User: A tryptophan sits on a strand of my target, the ribosome maturation factor RimM from unclassified Caldilineaceae. How does this 63-residue minibinder meet it?

Target: MAPPCPDDHFVVGRVEKPHGIKGEVGIRVITDNHRRFAPRQILHSNLGRSPLTVLSTRRHKQALLVQFVEVRDRTAAESLRGAWLSVPEADVPEPEPGTWWIHDIVGSSVTTDTGLHLGVVTDVAATGANDVWEVRPDPDLGLSQPILLPAIREVVTEVDIPGRSVIVHLLPGLLPK

Starting binder: MLKEMEAEIVRLMRYAVRFPGPNTEEIQEELVELIKAWKEARDANEEFDLKSQKVRVDDEFPQ

Co-folded model of the target and the binder:
Amino acid sequence: MAPPCPDDHFVVGRVEKPHGIKGEVGIRVITDNHRRFAPRQILHSNLGRSPLTVLSTRRHKQALLVQFVEVRDRTAAESLRGAWLSVPEADVPEPEPGTWWIHDIVGSSVTTDTGLHLGVVTDVAATGANDVWEVRPDPDLGLSQPILLPAIREVVTEVDIPGRSVIVHLLPGLLPK
Amino acid sequence: MLKEMEAEIVRLMRYAVRFPGPNTEEIQEELVELIKAWKEARDANEEFDLKSQKVRVDDEFPQ
Repeated sequence: MAPPCPDDHFVVGRVEKPHGIKGEVGIRVITDNHRRFAPRQILHSNLGRSPLTVLSTRRHKQALLVQFVEVRDRTAAESLRGAWLSVPEADVPEPEPGTWWIHDIVGSSVTTDTGLHLGVVTDVAATGANDVWEVRPDPDLGLSQPILLPAIREVVTEVDIPGRSVIVHLLPGLLPK
Repeated sequence: MLKEMEAEIVRLMRYAVRFPGPNTEEIQEELVELIKAWKEARDANEEFDLKSQKVRVDDEFPQ
């Protein structure tokens, strides 16, 4: 089930369950920016009280326990069970060079460095080692299977997000038959 | 389950690129099916948020 958060927000975590009697909640952290849970940070919640102001955090086993200014007892913490926490996109810095949001890559036109239009990126298998970009082939190519591109610099040579375009260098074995 | 599929995707992708030959078509077909299964498992994960996912271009295939 997709997180029910505003379209112009990034999800930063999900409230799992209350902890203790003083209003702490256990949070599964989704963001790679741990400062999103630093004291005074303001988070949007899709359930219960919103916004929420971080008062303090501490680690407990494998969870992050968060106390919010607005959540002072277990009953208030229960109202947040299952909530998705998010921040406005405007508050999130752009990814570092060589990294992009997947939604900016999906939909981009793919052209080879010789000028051949291959198609459009439809998905990315974000494997953690080298991602594989899936391209729906241009009908003129006569291909019945998606083109699979490893996201390595030898293959993906240029990414132009404003232009919605990607330039690739084809290697033997990349095109299906 | 996802990590095992991811490792196999990476292995097959590297092999198809570095050792093209008579079996490349079979490897590409296997990759397509494996990625399809991977996507189904990814999409069934309630904690997955596609919008917040980052992708990157690496310098090389992993060693």

Reply: A short binder strand pairs with the backbone of that tryptophan, Trp100, while two helices cover the surface around target Val132 and Leu148. All structures and binding effects here are computed, not measured. Below, replaced residues are the binder's, and the partners they touch are the target's.

User: Lys51 and Asp59 form salt bridges with Glu89 and Arg153, and Asp58 bonds through its backbone. Lys51 to Arg, Asp58 to Glu, Asp59 to Asn: good idea or bad?

Reply: Bad idea; predicted binding drops. Glu58 keeps the backbone bonds, but both salt bridges disappear, which probably explains it.

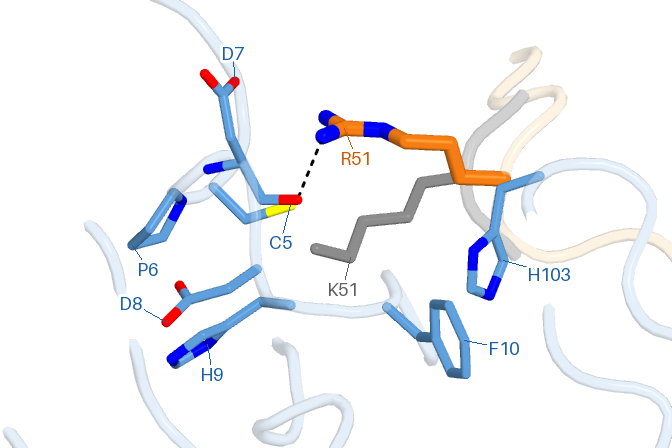
Lys51 to Arg near Asp7 and Phe10, with the old side chain gray, the new orange and target residues blue. These views use one predicted model apiece and draw its polar contacts as dashes; the text goes by what most predictions agree on, which may be fewer bonds.

User: Leu31, Val32 and Ile35, on the second helix, cover Leu148, Pro146 and Val132. Say we engineer Leu31 to Val, Val32 to Tyr and Ile35 to Glu. Gain, loss or no change?

Reply: A large predicted loss. Val31 hardly reaches Leu148, and Glu35 brings negative charge onto a hydrophobic patch beside Glu134, likely causing repulsion.

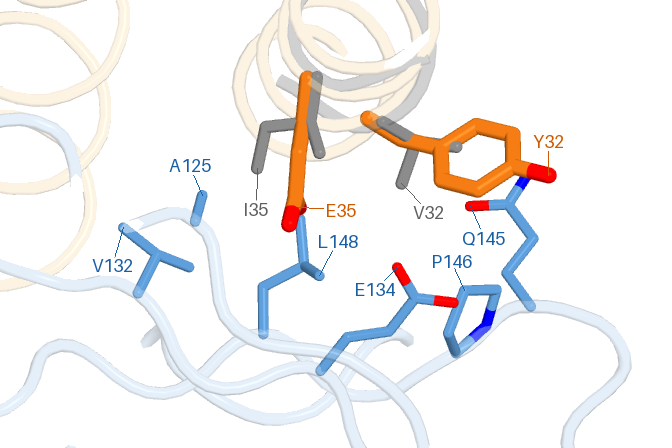
Ile35 to Glu and Val32 to Tyr, near Glu134, Pro146 and Leu148.

User: Val32 rests on Pro146, and loop residue Glu46 grazes Trp84. Briefly: Val32 to His, Glu46 to Leu, and binding?

Reply: They impair it greatly, by prediction. Leu46 has no lasting partner, yet His32 adds contacts with Gln145 and Leu148, so the contacts leave this unexplained.

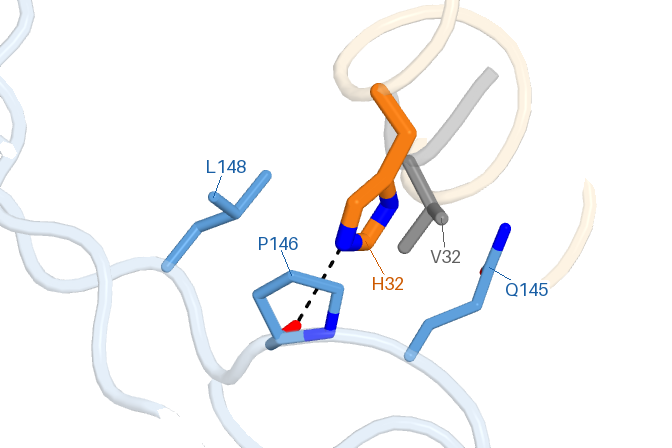
Val32 to His, beside Gln145, Pro146 and Leu148.

User: Glu29 brushes Gln145, and Lys51 pairs with Glu89. Is a variant with Glu29 to Lys and Lys51 to Arg expected to keep, gain or lose binding?

Reply: Likely to lose binding. Arg51 adds hydrogen bonds to the target backbone but again gives up Glu89, suggesting lysine fits that pairing better.

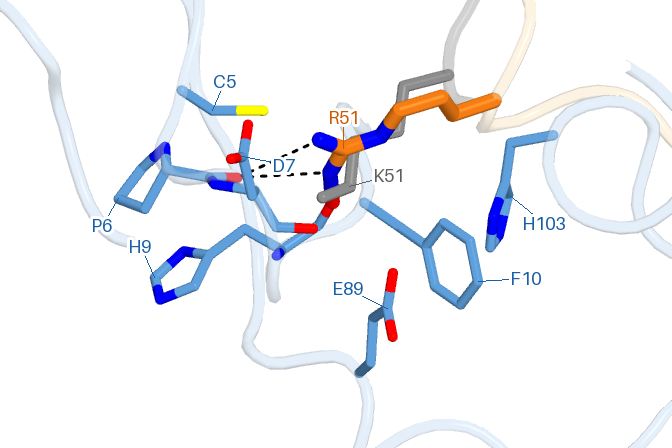
Lys51 to Arg, with Asp7, Glu89 and His103.

User: Leu31 touches Leu148, Arg56 lies against Thr99, and Val57 nestles among Trp100, Trp133 and Ile152. Hypothetically, would Leu31 to Ile, Arg56 to Asn and Val57 to Glu make binding worse or better?

Reply: Far worse, as modelled, with no reliable placement of the binder. Burying a charge in Val57's hydrophobic pocket is a plausible cause, though not isolated.

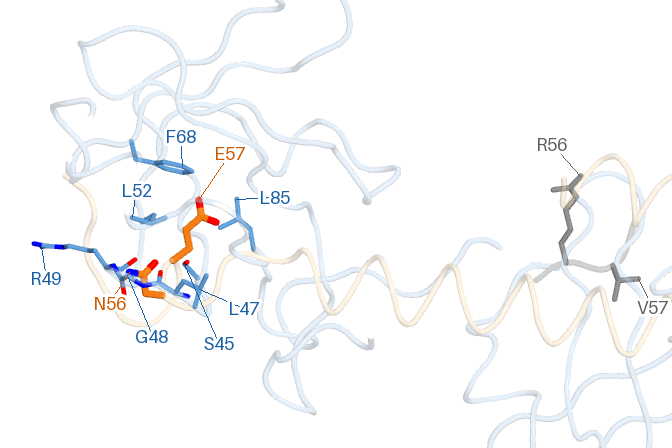
Val57 to Glu and Arg56 to Asn, overlaid on the earlier pose, with target Leu47, Phe68 and Leu85.

User: Arg42 pairs with Asp123, Asp49 touches Val11, and Ser52 skims Trp101. Do Arg42 to Phe, Asp49 to Glu and Ser52 to Ala compromise recognition?

Reply: Yes, predicted recognition suffers badly. Neither Phe42 nor Glu49 holds a partner, and the lost salt bridge probably contributes.

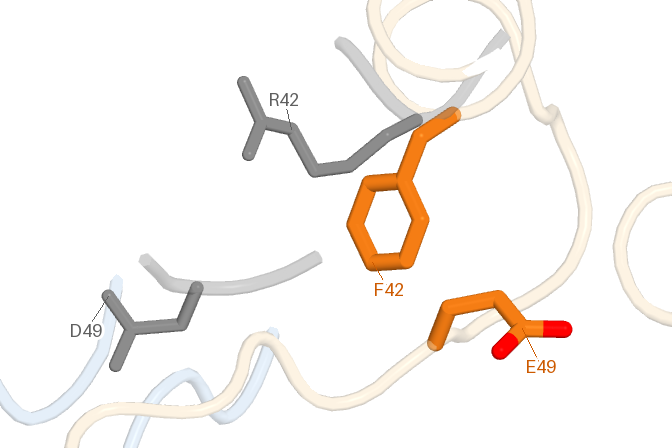
Asp49 to Glu and Arg42 to Phe, the old binder overlaid on the new pose, with no target residue close enough to draw.

User: Trp38 contacts Ala125, while loop residues Leu50 and Pro62 touch Ile102 and Asn130. Trp38 to His, Leu50 to Ser, Pro62 to Ile: good idea or bad?

Reply: Good idea; predicted affinity rises, and this becomes the working design. His38 and Ser50 make little contact, but Ile62 reaches Ala129 and hydrogen-bonds to Asn130 through its backbone. Gaining the amide hydrogen that proline lacks may help, although the three replacements are not separated.

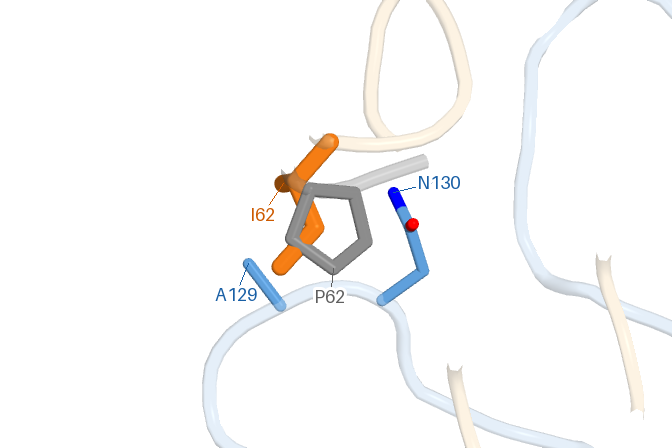
Pro62 to Ile, beside Ala129 and Asn130.

User: Arg42 and Glu47 form salt bridges with Asp123 and Arg28. Say we introduce Arg42 to Pro and Glu47 to Asp. Gain, loss or no change?

Reply: A computed loss. Both bridges vanish; aspartate may be too short, and proline may also disturb the helix.

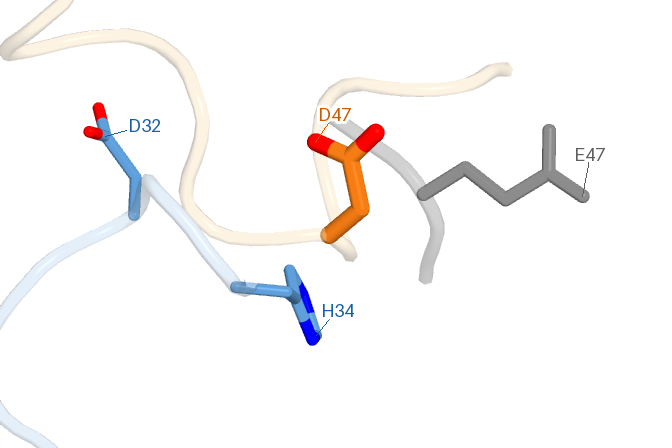
Glu47 to Asp near target Asp32 and His34, the old binder overlaid on the new pose.

User: Ile9 touches Thr127, Gln53 touches Ile102, and strand residue Arg56 meets Thr99 and Asp131. Briefly: Ile9 to Val, Gln53 to Glu, Arg56 to Tyr, and binding?

Reply: They sharply impair modelled binding. Val9 and Glu53 keep their partners, whereas Tyr56 loses Thr99 and Asp131, perhaps loosening the strand.

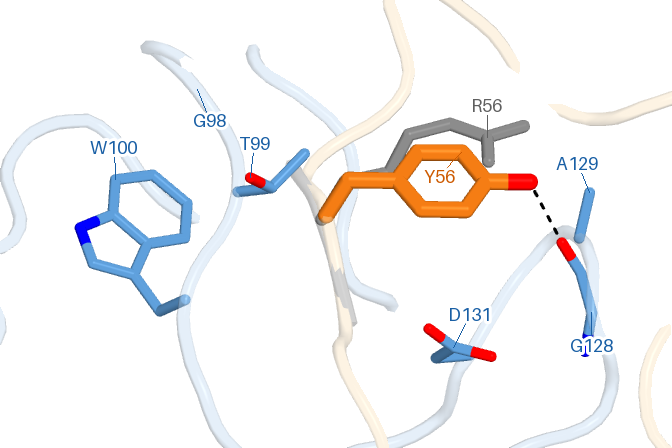
Arg56 to Tyr, near Thr99, Gly128 and Asp131.

User: Glu29 grazes Gln145, and Phe61, in the tail, covers Pro150 and Ile152. With Glu29 to Leu and Phe61 to Tyr, should I expect binding kept, gained or lost?

Reply: Expect a large loss. Leu29 settles against Gln145, but Tyr61 leaves Pro150, possibly because its hydroxyl suits that nonpolar surface poorly.

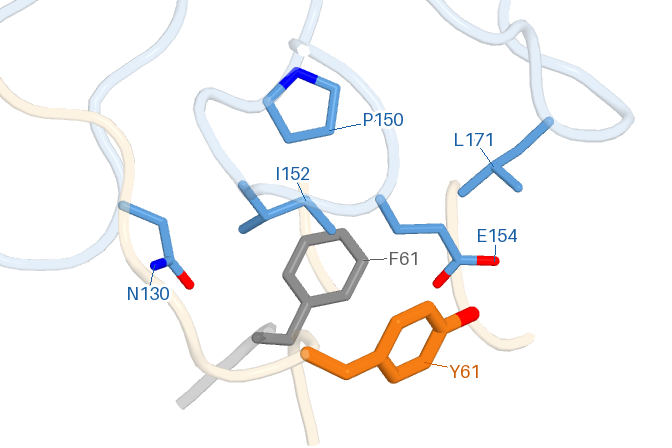
Phe61 to Tyr, near Pro150 and Ile152.

User: Glu6 touches Thr127, and Lys39, on the second helix, bridges Asp123 and Glu134. Would Glu6 to Asp and Lys39 to Phe make binding worse or better?

Reply: Better, by prediction, and both join the working design. Asp6 keeps Thr127, while Phe39 spreads across Asp123, Val124, Ala125 and Glu134. That broader packing may outweigh the salt bridges, which often contribute little when exposed to water.

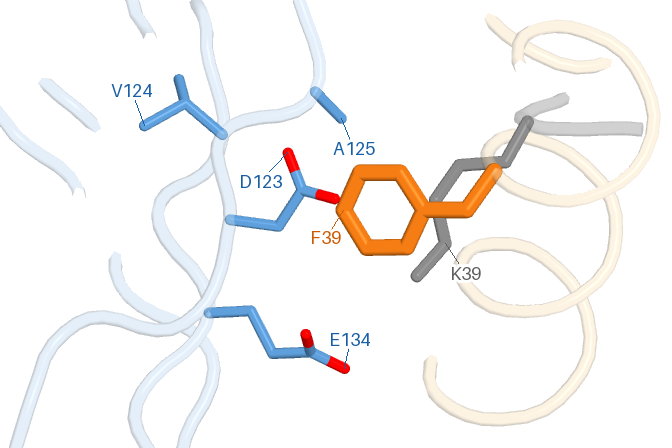
Lys39 to Phe, with Asp123, Val124, Ala125 and Glu134.

User: Met13 covers Val132 and Leu148, Gln53 meets Ile102, and Val57 occupies the Trp133 pocket. Do Met13 to Phe, Gln53 to Tyr and Val57 to Tyr compromise recognition?

Reply: Yes, severely, in the prediction. Phe13 adds Leu174 and Tyr57 hydrogen-bonds to Arg153, but Tyr57 loses Trp133 and Val156. The pocket seems to prefer something small and nonpolar.

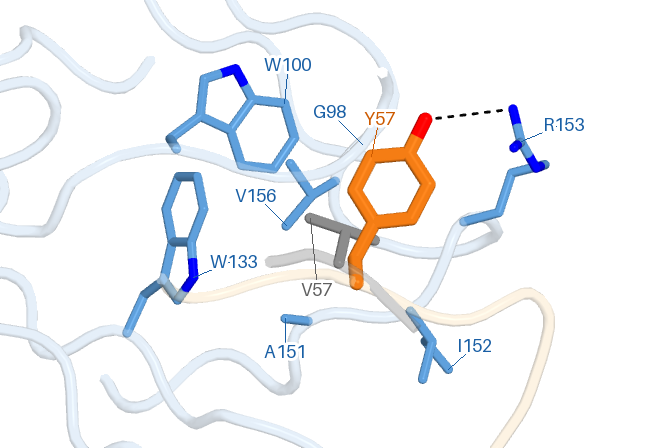
Val57 to Tyr, among Trp100, Trp133 and Arg153.

User: Thr24 touches Gly173, and Gln53 lies against Ile102 and Ala126. Thr24 to Ser, Gln53 to Asn: good idea or bad?

Reply: Bad idea; computed binding falls. Ser24 lets go of Gly173 and Asn53 keeps only its backbone bond, so shortening probably costs packing.

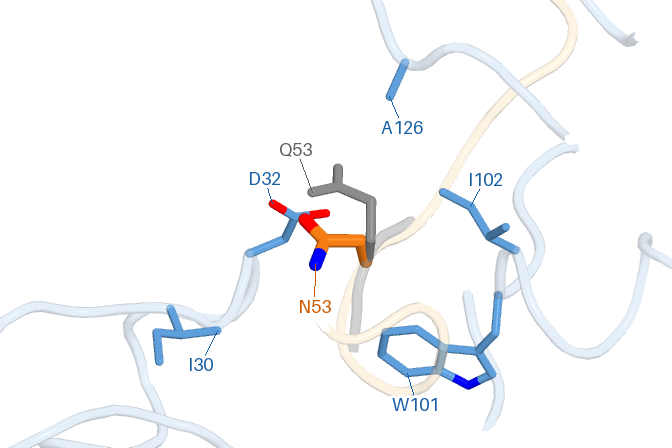
Gln53 to Asn, near Ile102 and Ala126.

User: Val32 touches Pro146, Glu47 pairs with Arg28, and Phe48 contacts Ile102. Say we make Val32 to Thr, Glu47 to Lys and Phe48 to Leu. Gain, loss or no change?

Reply: A predicted loss. Thr32 keeps Pro146 and Leu48 shifts to Trp84, while Lys47 disengages, plausibly repelled by Arg28.

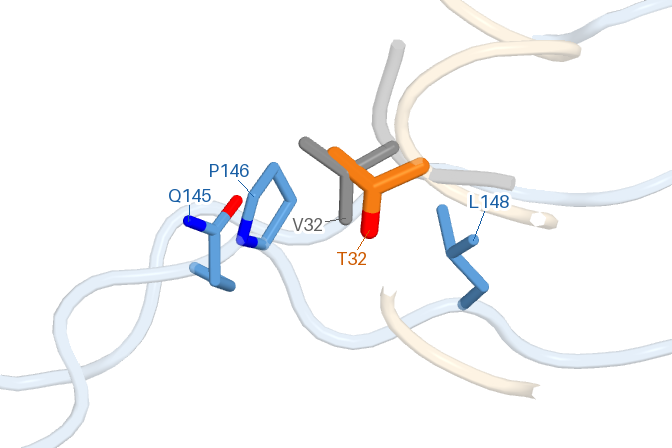
Val32 to Thr, beside Gln145, Pro146 and Leu148.

User: Val10 touches Thr127 and Asn130, Arg18 pairs with Glu154, and Asp43 brushes Met1. Briefly: Val10 to Thr, Arg18 to Met, Asp43 to Ile, and binding?

Reply: They are predicted to impair it greatly. Thr10 moves to Ala129, and Met18 and Ile43 lack stable partners. Losing the Glu154 bridge may unsettle the first helix.

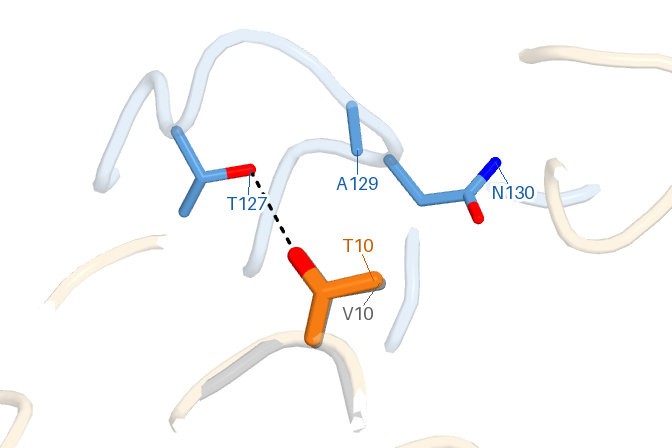
Val10 to Thr near Thr127, Ala129 and Asn130, the old binder overlaid on the new pose.

User: Ser50 now bonds with Ile102 and His103, Asp58 with Asn130, and Phe61 covers Pro150. Are Ser50 to Ala, Asp58 to Glu and Phe61 to Met expected to keep, gain or lose binding?

Reply: Likely to keep it, and the working design stays unchanged. Glu58 loses Asn130, but backbone pairing persists at 50 and 58, and Met61 preserves phenylalanine's contacts, which apparently suffices.

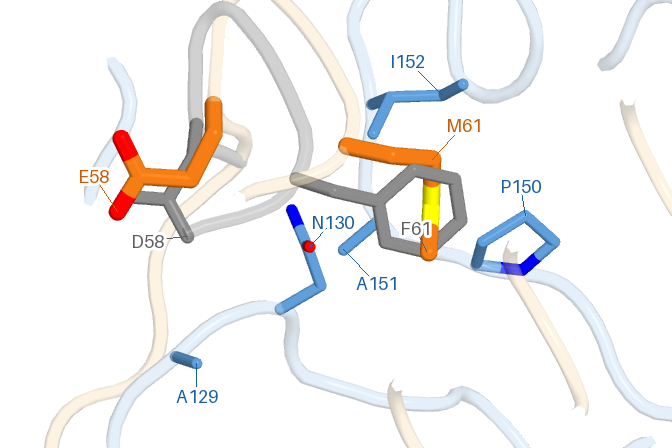
Asp58 to Glu and Phe61 to Met, near Asn130, Pro150 and Ile152.

User: Which design is best overall?

Reply: The one carrying Glu6 to Asp, Trp38 to His, Lys39 to Phe, Leu50 to Ser and Pro62 to Ile. It is predicted to bind far better than the start, with a confidently modelled interface.

Its sequence: MLKEMDAEIVRLMRYAVRFPGPNTEEIQEELVELIKAHFEARDANEEFDSKSQKVRVDDEFIQ

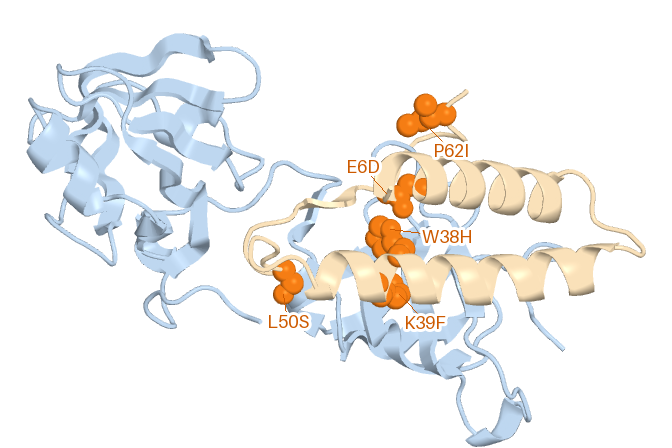
The final complex, target pale blue and binder pale orange, with side chains changed from the start as orange spheres.

User: What does this target want from a binder?

Reply: The predictions favor backbone pairing along target Gly98 to His103, with a compact binder Val57 in the pocket by target Trp100 and Trp133. They favor nonpolar binder Met13, Val32 and Ile35 over target Val132, Pro146 and Leu148, and phenylalanine or methionine at binder position 61. Binder Phe39 and Ile62 both accompany gains.

They also favor keeping binder Arg18, Arg42, Glu47, Lys51 and Asp59 paired with target Glu154, Asp123, Arg28, Glu89 and Arg153, respectively. In the binder, they disfavor charge or bulk at 57, an acid at 35, tyrosine at 56 or 61, and shorter side chains that surrender contacts. Since every trial combines replacements, each single-position preference remains an inference.